Biochemist: The target is ribosome-binding factor A from Candidatus Tagabacteria, possibly only one domain of it, and the binder is a nanobody of 116 residues.
Target sequence: MNNHKKERLQSLFQKLISVFLQRANIKDCLITVTHIEFSENLKNVKVFVSIYPEKEENNILKILEKQKSGLKKHLASKTRMKFLPNVNLEIDKGEKNRLRIEELLNK
Starting binder sequence: EVQLVESGGGQVETGGSLRLSCQASGSSWVKHHVAWFRQRPGKEREFVATIEMYDMHNTYGSSVKGRFTISRDNAKSTVYLQMNSLKPEDTAVYYCYAYHYHDWSWGQGTQVTVSS

Backbone model:
Amino acid sequence: MNNHKKERLQSLFQKLISVFLQRANIKDCLITVTHIEFSENLKNVKVFVSIYPEKEENNILKILEKQKSGLKKHLASKTRMKFLPNVNLEIDKGEKNRLRIEELLNK
Amino acid sequence: EVQLVESGGGQVETGGSLRLSCQASGSSWVKHHVAWFRQRPGKEREFVATIEMYDMHNTYGSSVKGRFTISRDNAKSTVYLQMNSLKPEDTAVYYCYAYHYHDWSWGQGTQVTVSS
């Protein structure tokens, strides 16, 4: 697959998903899409999110899972893709993200 | 890496207004989502407001909705938090936070004190 085409698709999905998820964040939590990973065949996409505060991660993730059909509808309305990938939401456990947040909270 | 400096804090009476500024510098800061957080005395840092970099969509914490407005001026490398109808419970250190994939920063904070 062309790396430039894959990168553009990931940027587009990150934008569209970020807009959708920000509208869902009305519970005094910040939800951030940290990155998007497409499978090689483009049939699956992993959406990595960071949720602040950390104690709300499980609750917010459950809410977002219930909104997957709305998210796919949003993506369908904003893209020209014939077949949308399956969307999998995951918490970003990236060491840099976690360490940065923990450092600021402990200062 | 983006660097953030907050300003505009100070003391104000209940019902008053202040405008906080978050001056950003560094490459690619315009690609960052920006949020304001605050830390009230003895409390955990809490979300206040965020502005989407893609379509300028704004989201607010429930305690400030209707009173605070976040805005962004890319030409001045600045994000603002307009705080109206201030209450004593808004007394806190206010922090600017910027995030883009694998690149995030916090500012050092600016104190807001609302007297009754």
Which part of the target is in question, and how solid is the evidence?

Structural biologist: The site mixes target helix residues (Q14, K15, S18, V19, Q22, R23, K55, G94, E95, R98) with strand residues (L30, I31, T32, T34, H35, S50, Y52) and loop residues (N25, D28, C29, D92). So it offers basic, acidic and greasy patches side by side. Everything here is computed, structures and outcomes alike: the predictions rest on how a model scores the interface, and nothing is measured. Numbering runs straight along each chain, not by an antibody scheme. The starting binder has no reliable modelled placement, so its contacts can't be named.

Biochemist: Take the Y54W and S105E mutant. Y54 is in CDR2 and S105 in CDR3, with no trustworthy contacts for either. Does the pair impair binding to the target?

Structural biologist: Yes, binding is predicted to be impaired, so the starting binder remains the working design. W54 and E105 have no dependable placement either. W keeps an aromatic ring at 54 but is bulkier, and E adds a negative charge at 105. The model can't say which matters.

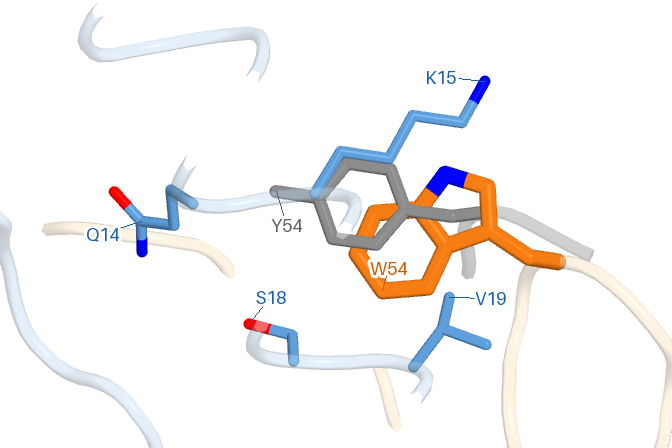
Close-up of Y54W, with the old side chain in gray, the new one in orange and the target's Q14, K15, S18 and V19 in blue. Only one of the repeated predictions is pictured each time, with dashes for its possible hydrogen bonds; the text follows the consensus of the predictions, so the two can differ.

Biochemist: Now Y54T alone, again in CDR2 and again with no known contact for Y54. Explain what it does to binding.

Structural biologist: It is predicted to impair binding, and Y54 stays. T54 has no reliable placement. T is much smaller than Y and has no ring, so lost contact surface is a plausible reason, though no modelled contact confirms it.

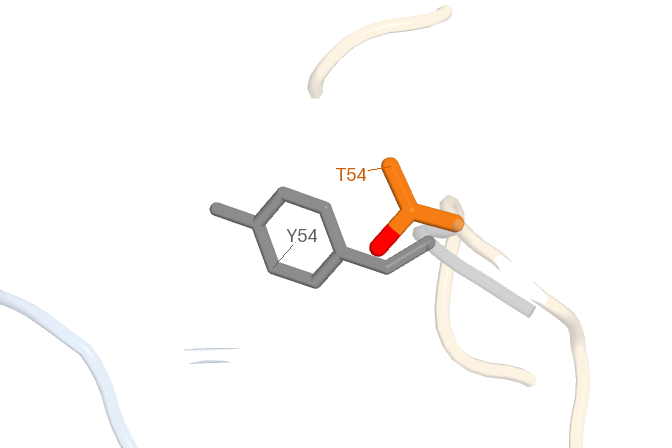
Close-up of Y54T, with the old binder laid onto the new pose and no target residue close enough to be drawn.

Biochemist: Next, W104F with S105A, neighbours in CDR3 whose contacts are also unknown. Is this mutant likely to hurt the interaction with the target?

Structural biologist: Yes, the prediction is that it hurts, and neither substitution is kept. F104 and A105 can't be placed with confidence. Both new side chains are smaller than the old ones, which may cost contact, but the two changes can't be separated.

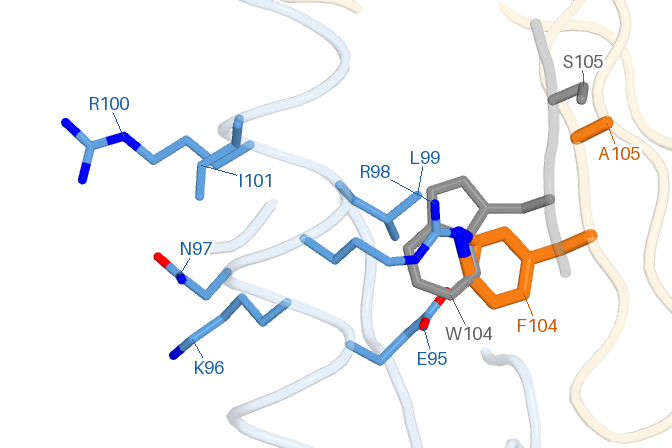
Close-up of W104F and S105A near the target's E95, K96, N97, R98, L99, R100 and I101.

Biochemist: Then Y54R in CDR2 with Y101A in CDR3. Neither tyrosine has a dependable contact in the model. Tell me if the pair compromises binding.

Structural biologist: Yes, binding is compromised in the prediction, and the working design is still the starting binder. R54 and A101 remain without a reliable placement. Two aromatic rings go at once, one replaced by a positive charge, and either loss could be to blame.

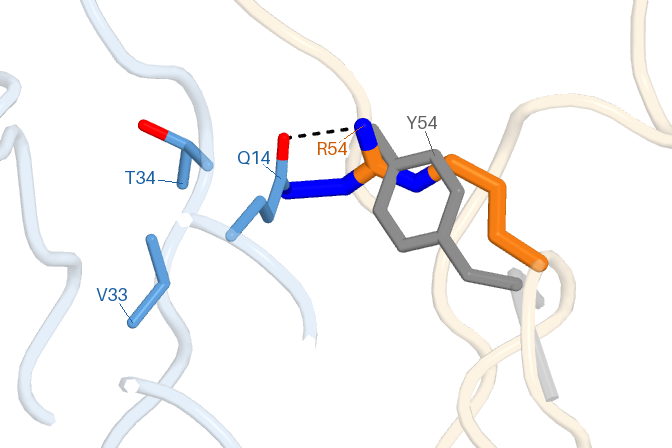
Close-up of Y54R, with the old binder laid onto the new pose, near the target's Q14, V33 and T34.

Biochemist: D55E and N58T both fall in CDR2, and nothing certain is known of what D55 or N58 touches. Does this mutant weaken or strengthen the binder's association with the target?

Structural biologist: It strengthens it, by prediction, and both substitutions enter the working design. The modelled interface can now be read: E55 rests against the target's V19 and forms a salt bridge with its R23, while T58 makes only marginal contact with the target's Q22. E has the same charge as D but a longer side chain, which may help it reach R23. Still, the two changes came together.

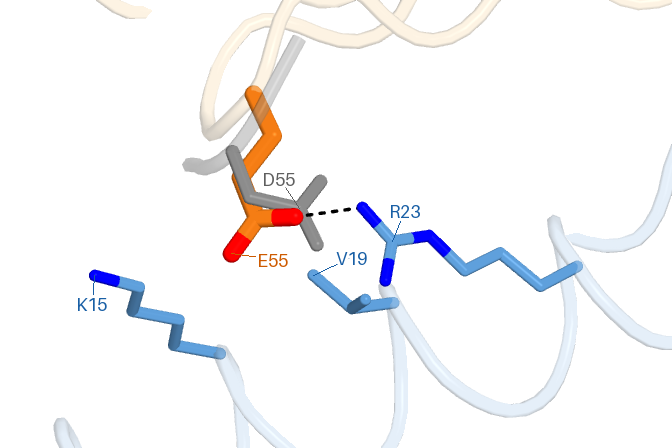
Close-up of D55E near the target's K15, V19 and R23.

Biochemist: E52D in CDR2 comes with H102R in CDR3. E52 lies against the target's Q22, and H102 has no lasting contact. Categorise the pair: affinity-enhancing, affinity-reducing or affinity-neutral.

Structural biologist: Affinity-neutral, as predicted, and the working design keeps E52 and H102. D52 only grazes the target's Q22, R102 finds no lasting partner, and the binder's T59 loses its hydrogen bond to Q22. The shorter acid probably reaches less far, yet the prediction shows no clear penalty.

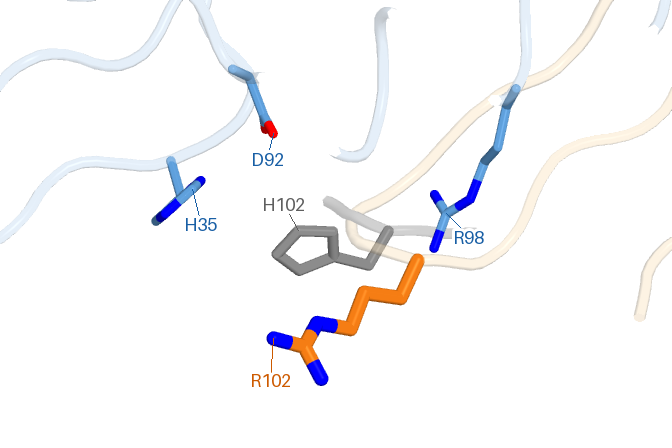
Close-up of H102R near the target's H35, D92 and R98.

Biochemist: W104L and S105Y return to CDR3. W104 sits against the target's R98, and S105 touches nothing steadily. Does this mutant impair binding?

Structural biologist: No, binding is predicted to be left about level, and the substitutions aren't carried forward. L104 moves to the target's E95 and L99, and Y105 still has no lasting contact. Elsewhere, the binder's Y101 gains contact with the target's Q14 while W106 loses E102. Contacts gained and lost may roughly cancel.

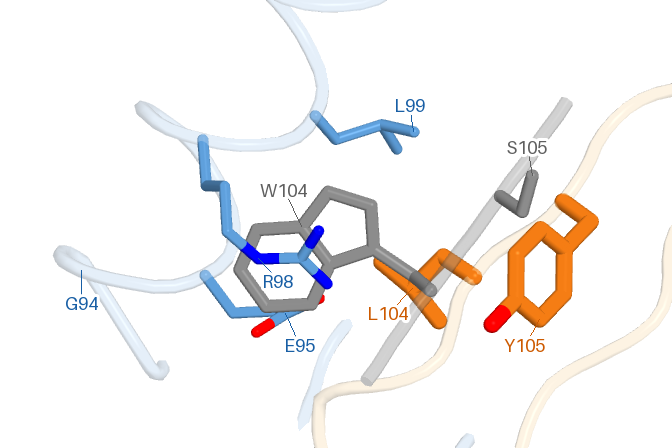
Close-up of W104L and S105Y near the target's G94, E95, R98 and L99.

Biochemist: W104Q alone, then, at the same CDR3 position, where W104 lies on the target's R98. Explain its effect on binding.

Structural biologist: The model expects it to leave binding about unchanged, so W104 stays. Q104 hydrogen-bonds to the target's E95 and also touches L99. The binder's Y54 gains V19, Y99 gains L30, and Y101 trades H35 for Q14. Against that, T59 loses its hydrogen bond to Q22, and Y97 loses L99. Q's polar side chain suits E95, but the losses may offset that.

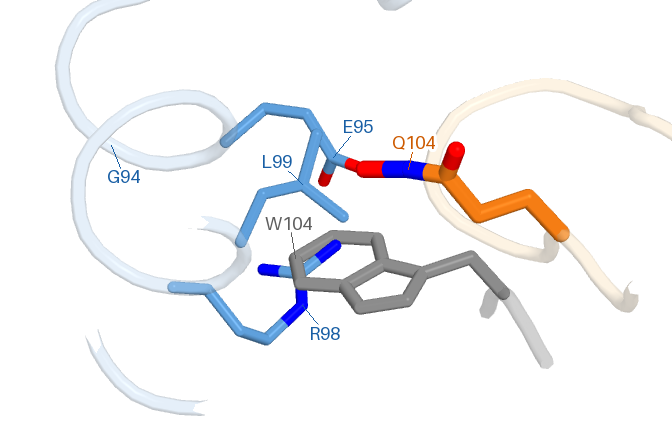
Close-up of W104Q near the target's G94, E95, R98 and L99.

Biochemist: Y54F in CDR2 is joined by H102F in CDR3. Y54 rests on the target's K15 and S18, while H102 has no steady contact. Is the pair likely to hurt the interaction?

Structural biologist: Yes, the predicted harm is large, and neither change is kept. The reliable placement disappears for both residues. F54 keeps the ring and loses only the hydroxyl, but no hydrogen bond was modelled for Y54, so the contacts don't explain the size of the drop. H102F may share the blame.

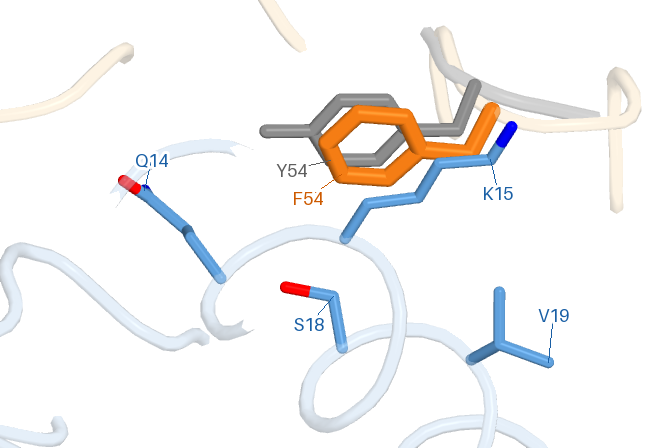
Close-up of Y54F near the target's Q14, K15, S18 and V19.

Biochemist: Y54K pairs with Y97D. Y54, in CDR2, touches the target's K15 and S18; Y97, in CDR3, hydrogen-bonds to E95 and lies against L99. Tell me if this compromises binding.

Structural biologist: Yes, binding is predicted to be compromised, and both tyrosines stay. Neither K54 nor D97 has a dependable placement. Charge offers a possible reason: K would bring a positive charge towards the target's K15, and D a negative one towards its E95. The pair doesn't show which matters more.

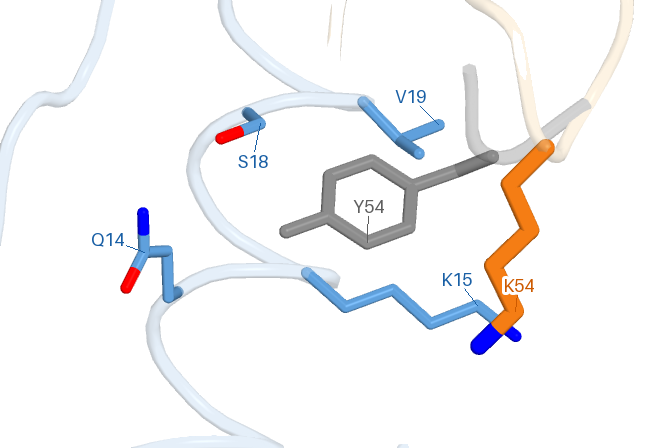
Close-up of Y54K, with the variant laid onto the earlier design's pose, near the target's Q14, K15, S18 and V19.

Biochemist: E52L and Y54N are both in CDR2. E52 rests on the target's Q22, and Y54 on K15 and S18. Does the double mutant weaken or strengthen the association?

Structural biologist: It weakens it greatly, in the prediction, and the working design is unchanged. Both new residues lack a trustworthy placement. L removes the charge at 52, and N removes the ring at 54. Either could contribute.

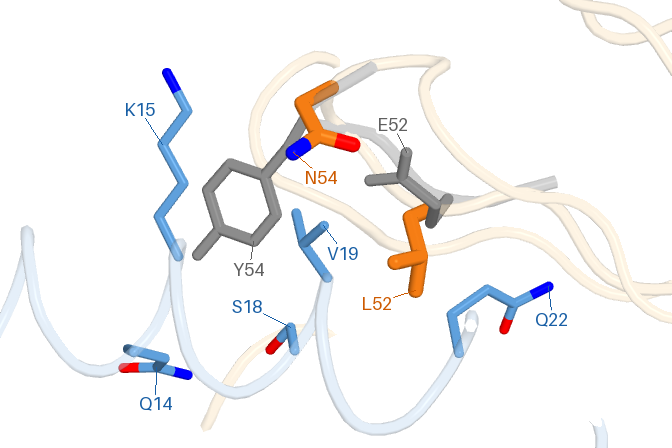
Close-up of Y54N and E52L near the target's Q14, K15, S18, V19 and Q22.

Biochemist: W104Q comes back, now with H57L in CDR2. H57 makes a hydrogen bond from its backbone to the target's Q22 and touches Q22 and R23; W104 lies on R98. Categorise the pair: enhancing, reducing or neutral for affinity.

Structural biologist: Affinity-enhancing, by prediction, so L57 and Q104 join the working design. L57 keeps all of H57's contacts. Q104 hydrogen-bonds to the target's E95 and touches R98 and L99. The binder's Y54 adds V19, Y99 adds L30, and Y101 swaps H35 for Q14. W104Q alone was about level on this same background, so the gain points to H57L or to the combination. One possible reason is that L, unlike H, can never carry a positive charge beside R23.

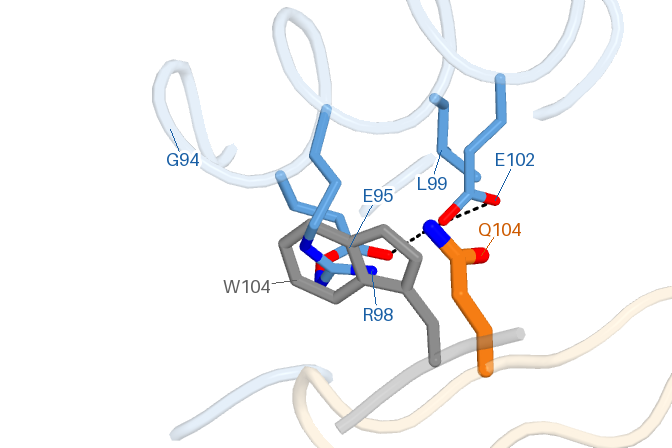
Close-up of W104Q near the target's G94, E95, R98, L99 and E102.

Biochemist: Y54T is back, with Y101H in CDR3. Y54 now touches the target's K15, S18 and V19, and Y101 touches Q14. Does this mutant impair binding?

Structural biologist: Yes, severely, according to the prediction, and both tyrosines remain. T54 and H101 have no reliable placement. T has no ring to cover the K15, S18 and V19 patch, which fits the earlier loss with Y54T alone. Y101H may add to the damage.

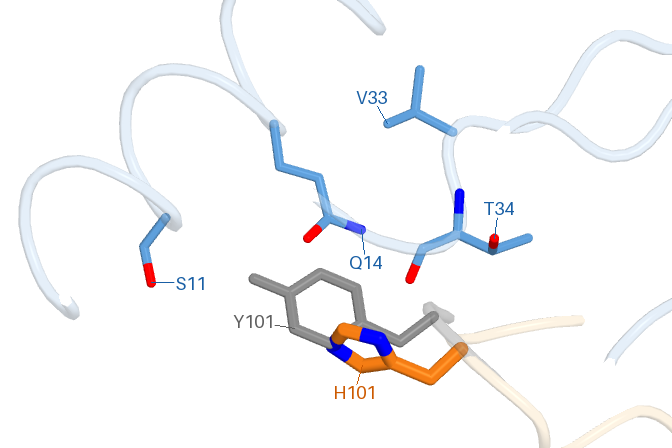
Close-up of Y101H near the target's S11, Q14, V33 and T34.

Biochemist: Y54K by itself, with Y54 still against the target's K15, S18 and V19. Explain what it does.

Structural biologist: It is predicted to impair binding badly, and Y54 is retained. K54 has no dependable placement. With no partner substitution, the loss belongs to this position alone. K gives up the aromatic ring and would put a positive charge near the target's K15, so both effects may count.

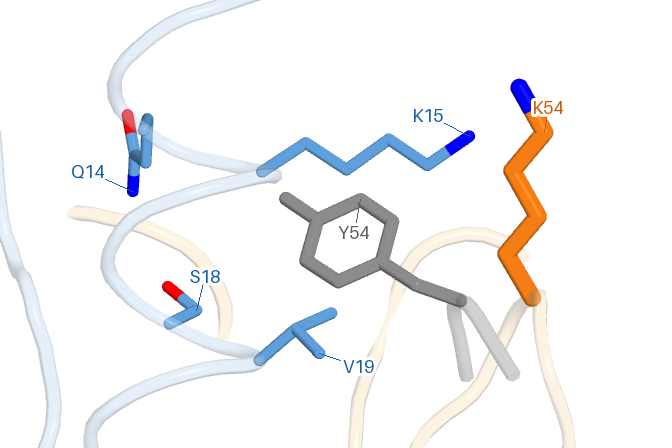
Close-up of Y54K near the target's Q14, K15, S18 and V19.

Biochemist: T50F and T58S are both in CDR2. T50 sits on the target's L30, and T58 makes slight contact with Q22. Is the interaction likely to suffer?

Structural biologist: Yes, it is predicted to suffer, and neither change is adopted. F50 touches Q22 as well as L30, and S58 still makes only slight contact with Q22. The binder's Y101 gains H35, but Y54 loses V19, Y99 loses L30, and H102 loses a hydrogen bond to H35. The bulk of F may disturb its neighbours, though T58S can't be excluded.

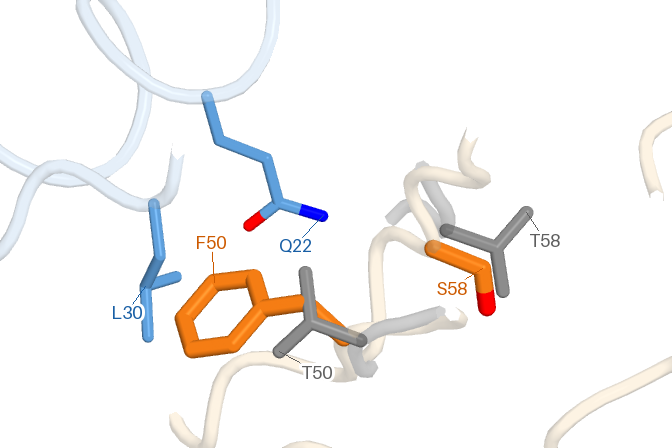
Close-up of T50F and T58S near the target's Q22 and L30.

Biochemist: H32F moves to CDR1, where H32 has no lasting contact with the target. Tell me if it compromises binding.

Structural biologist: It doesn't; the prediction is stronger binding, and F32 enters the working design. F32 has no lasting contact either, and the binder's Q104 even loses the target's L99. The contacts don't explain this gain.

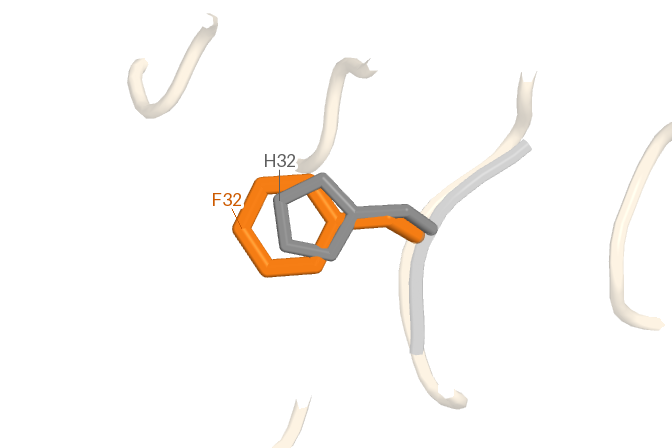
Close-up of H32F, with no target residue close enough to be drawn.

Biochemist: H100V and D103R are both in CDR3, and neither old residue holds a steady contact. Does the double mutant weaken or strengthen the association?

Structural biologist: It strengthens it, as modelled, and both substitutions are carried forward. V100 still touches nothing steadily, and R103 lies along the target's R98 despite their like charges. The binder also shifts on the target. H33 in CDR1 now hydrogen-bonds to the target's Q22 and T32 and rests on L30, while Y54 loses V19, Y99 loses L30, and S62 loses a hydrogen bond to D28. The new H33 contacts may matter more than R103 itself, but neither substitution was tried alone.

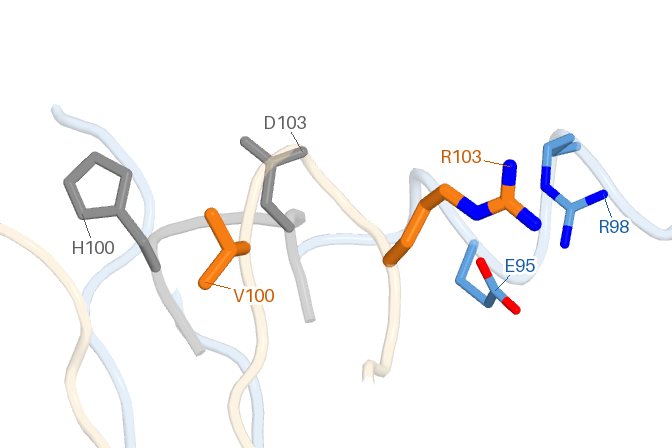
Close-up of D103R and H100V, with the old binder laid onto the new pose, near the target's E95 and R98.

Biochemist: Y99A and H102G, also in CDR3. Y99 touches the target's T34, S50 and D92 and hydrogen-bonds to D92. H102 touches H35 and G94, hydrogen-bonds to D92, and pairs backbone to backbone with E95. Categorise the mutant: enhancing, reducing or neutral.

Structural biologist: Affinity-reducing, and by a large predicted margin, so Y99 and H102 stay. A99 only brushes the target's T32, and G102 keeps just a backbone hydrogen bond to D92. H33 loses its contacts with Q22, L30 and T32, though S62 regains its hydrogen bond to D28. Removing two sizeable polar side chains probably strips out much of the contact around D92, but their shares are unknown.

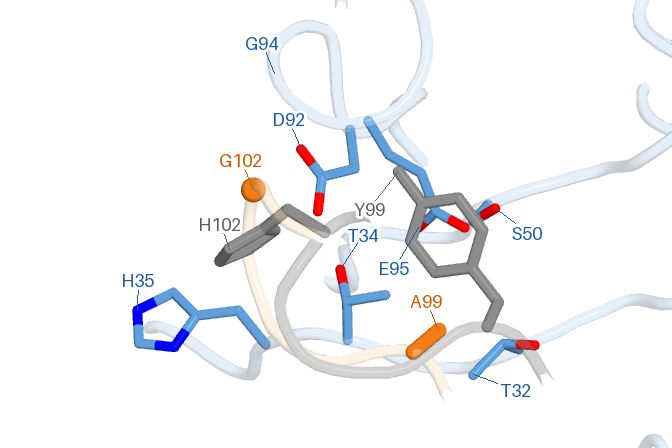
Close-up of H102G and Y99A near the target's T32, T34, H35, S50, D92, G94 and E95.

Biochemist: Y54N with L57H, both in CDR2. Y54 rests on the target's K15 and S18; L57 hydrogen-bonds through its backbone to Q22 and touches Q22 and R23. Does this pair impair binding?

Structural biologist: Yes, the predicted impairment is large, and the working design stands. Neither N54 nor H57 has a reliable placement. N lacks the ring that covers K15 and S18, and H57 undoes an earlier substitution. The two effects can't be divided.

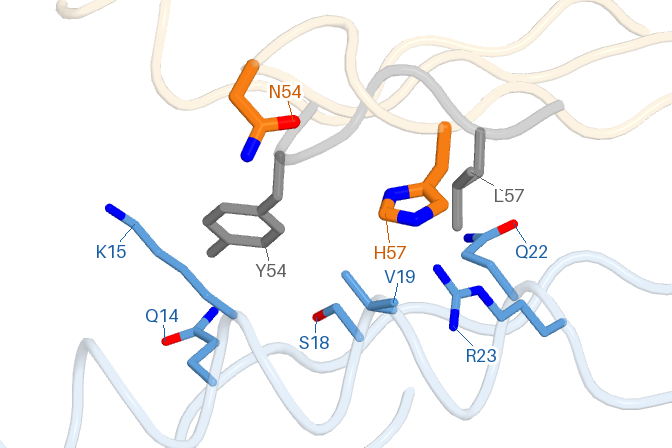
Close-up of L57H and Y54N near the target's Q14, K15, S18, V19, Q22 and R23.

Biochemist: Which design comes out best overall, and how does it differ from the start?

Structural biologist: The best is the working design as it stood after H100V and D103R. It carries H32F, D55E, H57L, N58T, H100V, D103R and W104Q. It is predicted to bind far better than the start, with a confidently modelled interface, though real binding is untested.
Final binder sequence: EVQLVESGGGQVETGGSLRLSCQASGSSWVKFHVAWFRQRPGKEREFVATIEMYEMLTTYGSSVKGRFTISRDNAKSTVYLQMNSLKPEDTAVYYCYAYVYHRQSWGQGTQVTVSS

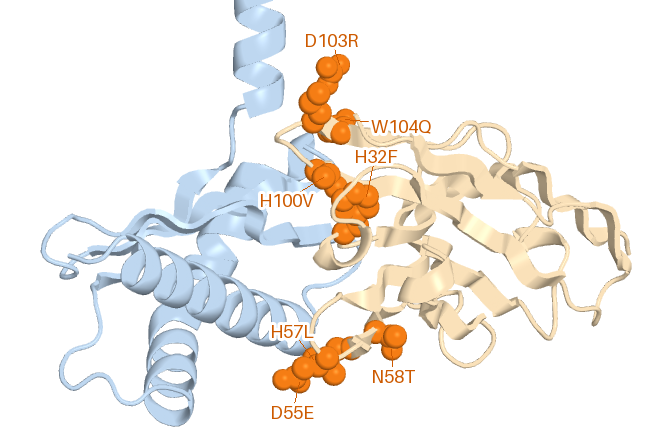
The whole final complex, with the target in pale blue, the binder in pale orange and the side chains that differ from the start as orange spheres.

Biochemist: So what does this target want from a binder?

Structural biologist: The predictions favor Y at 54, against the target's K15 and S18. W, T, R, F, K and N all do worse there; T and K do so alone, the others only alongside second changes. Next to it, they favor an acid at 55 long enough to pair with R23, and a greasy L at 57 beside Q22 and R23. At 52, E touches Q22; D is about level, and L appears only in a much weaker double mutant.

Biochemist: And beyond CDR2?

Structural biologist: In CDR3, keep Y99 and H102 as polar, ring-bearing partners for D92, since trimming both is predicted to be very costly. Y97 rests on L30 and Y52, and an acid there did poorly alongside Y54K. Position 104 is more forgiving: L and Q score about level with W, while F did worse alongside S105A. In CDR1, H33 bridges Q22, T32 and L30, though it was never varied. The framework's E44 forms a salt bridge with K55, also untested.

Biochemist: What should a designer avoid?

Structural biologist: The predictions argue against a positive charge at 54, near K15, and give tentative reasons to avoid bulk at 50, beside L30, and an acid at 97. R103 beside R98 shows that like charges aren't always ruled out. And F32 is a reminder that a substitution can be predicted to help without touching the target at all.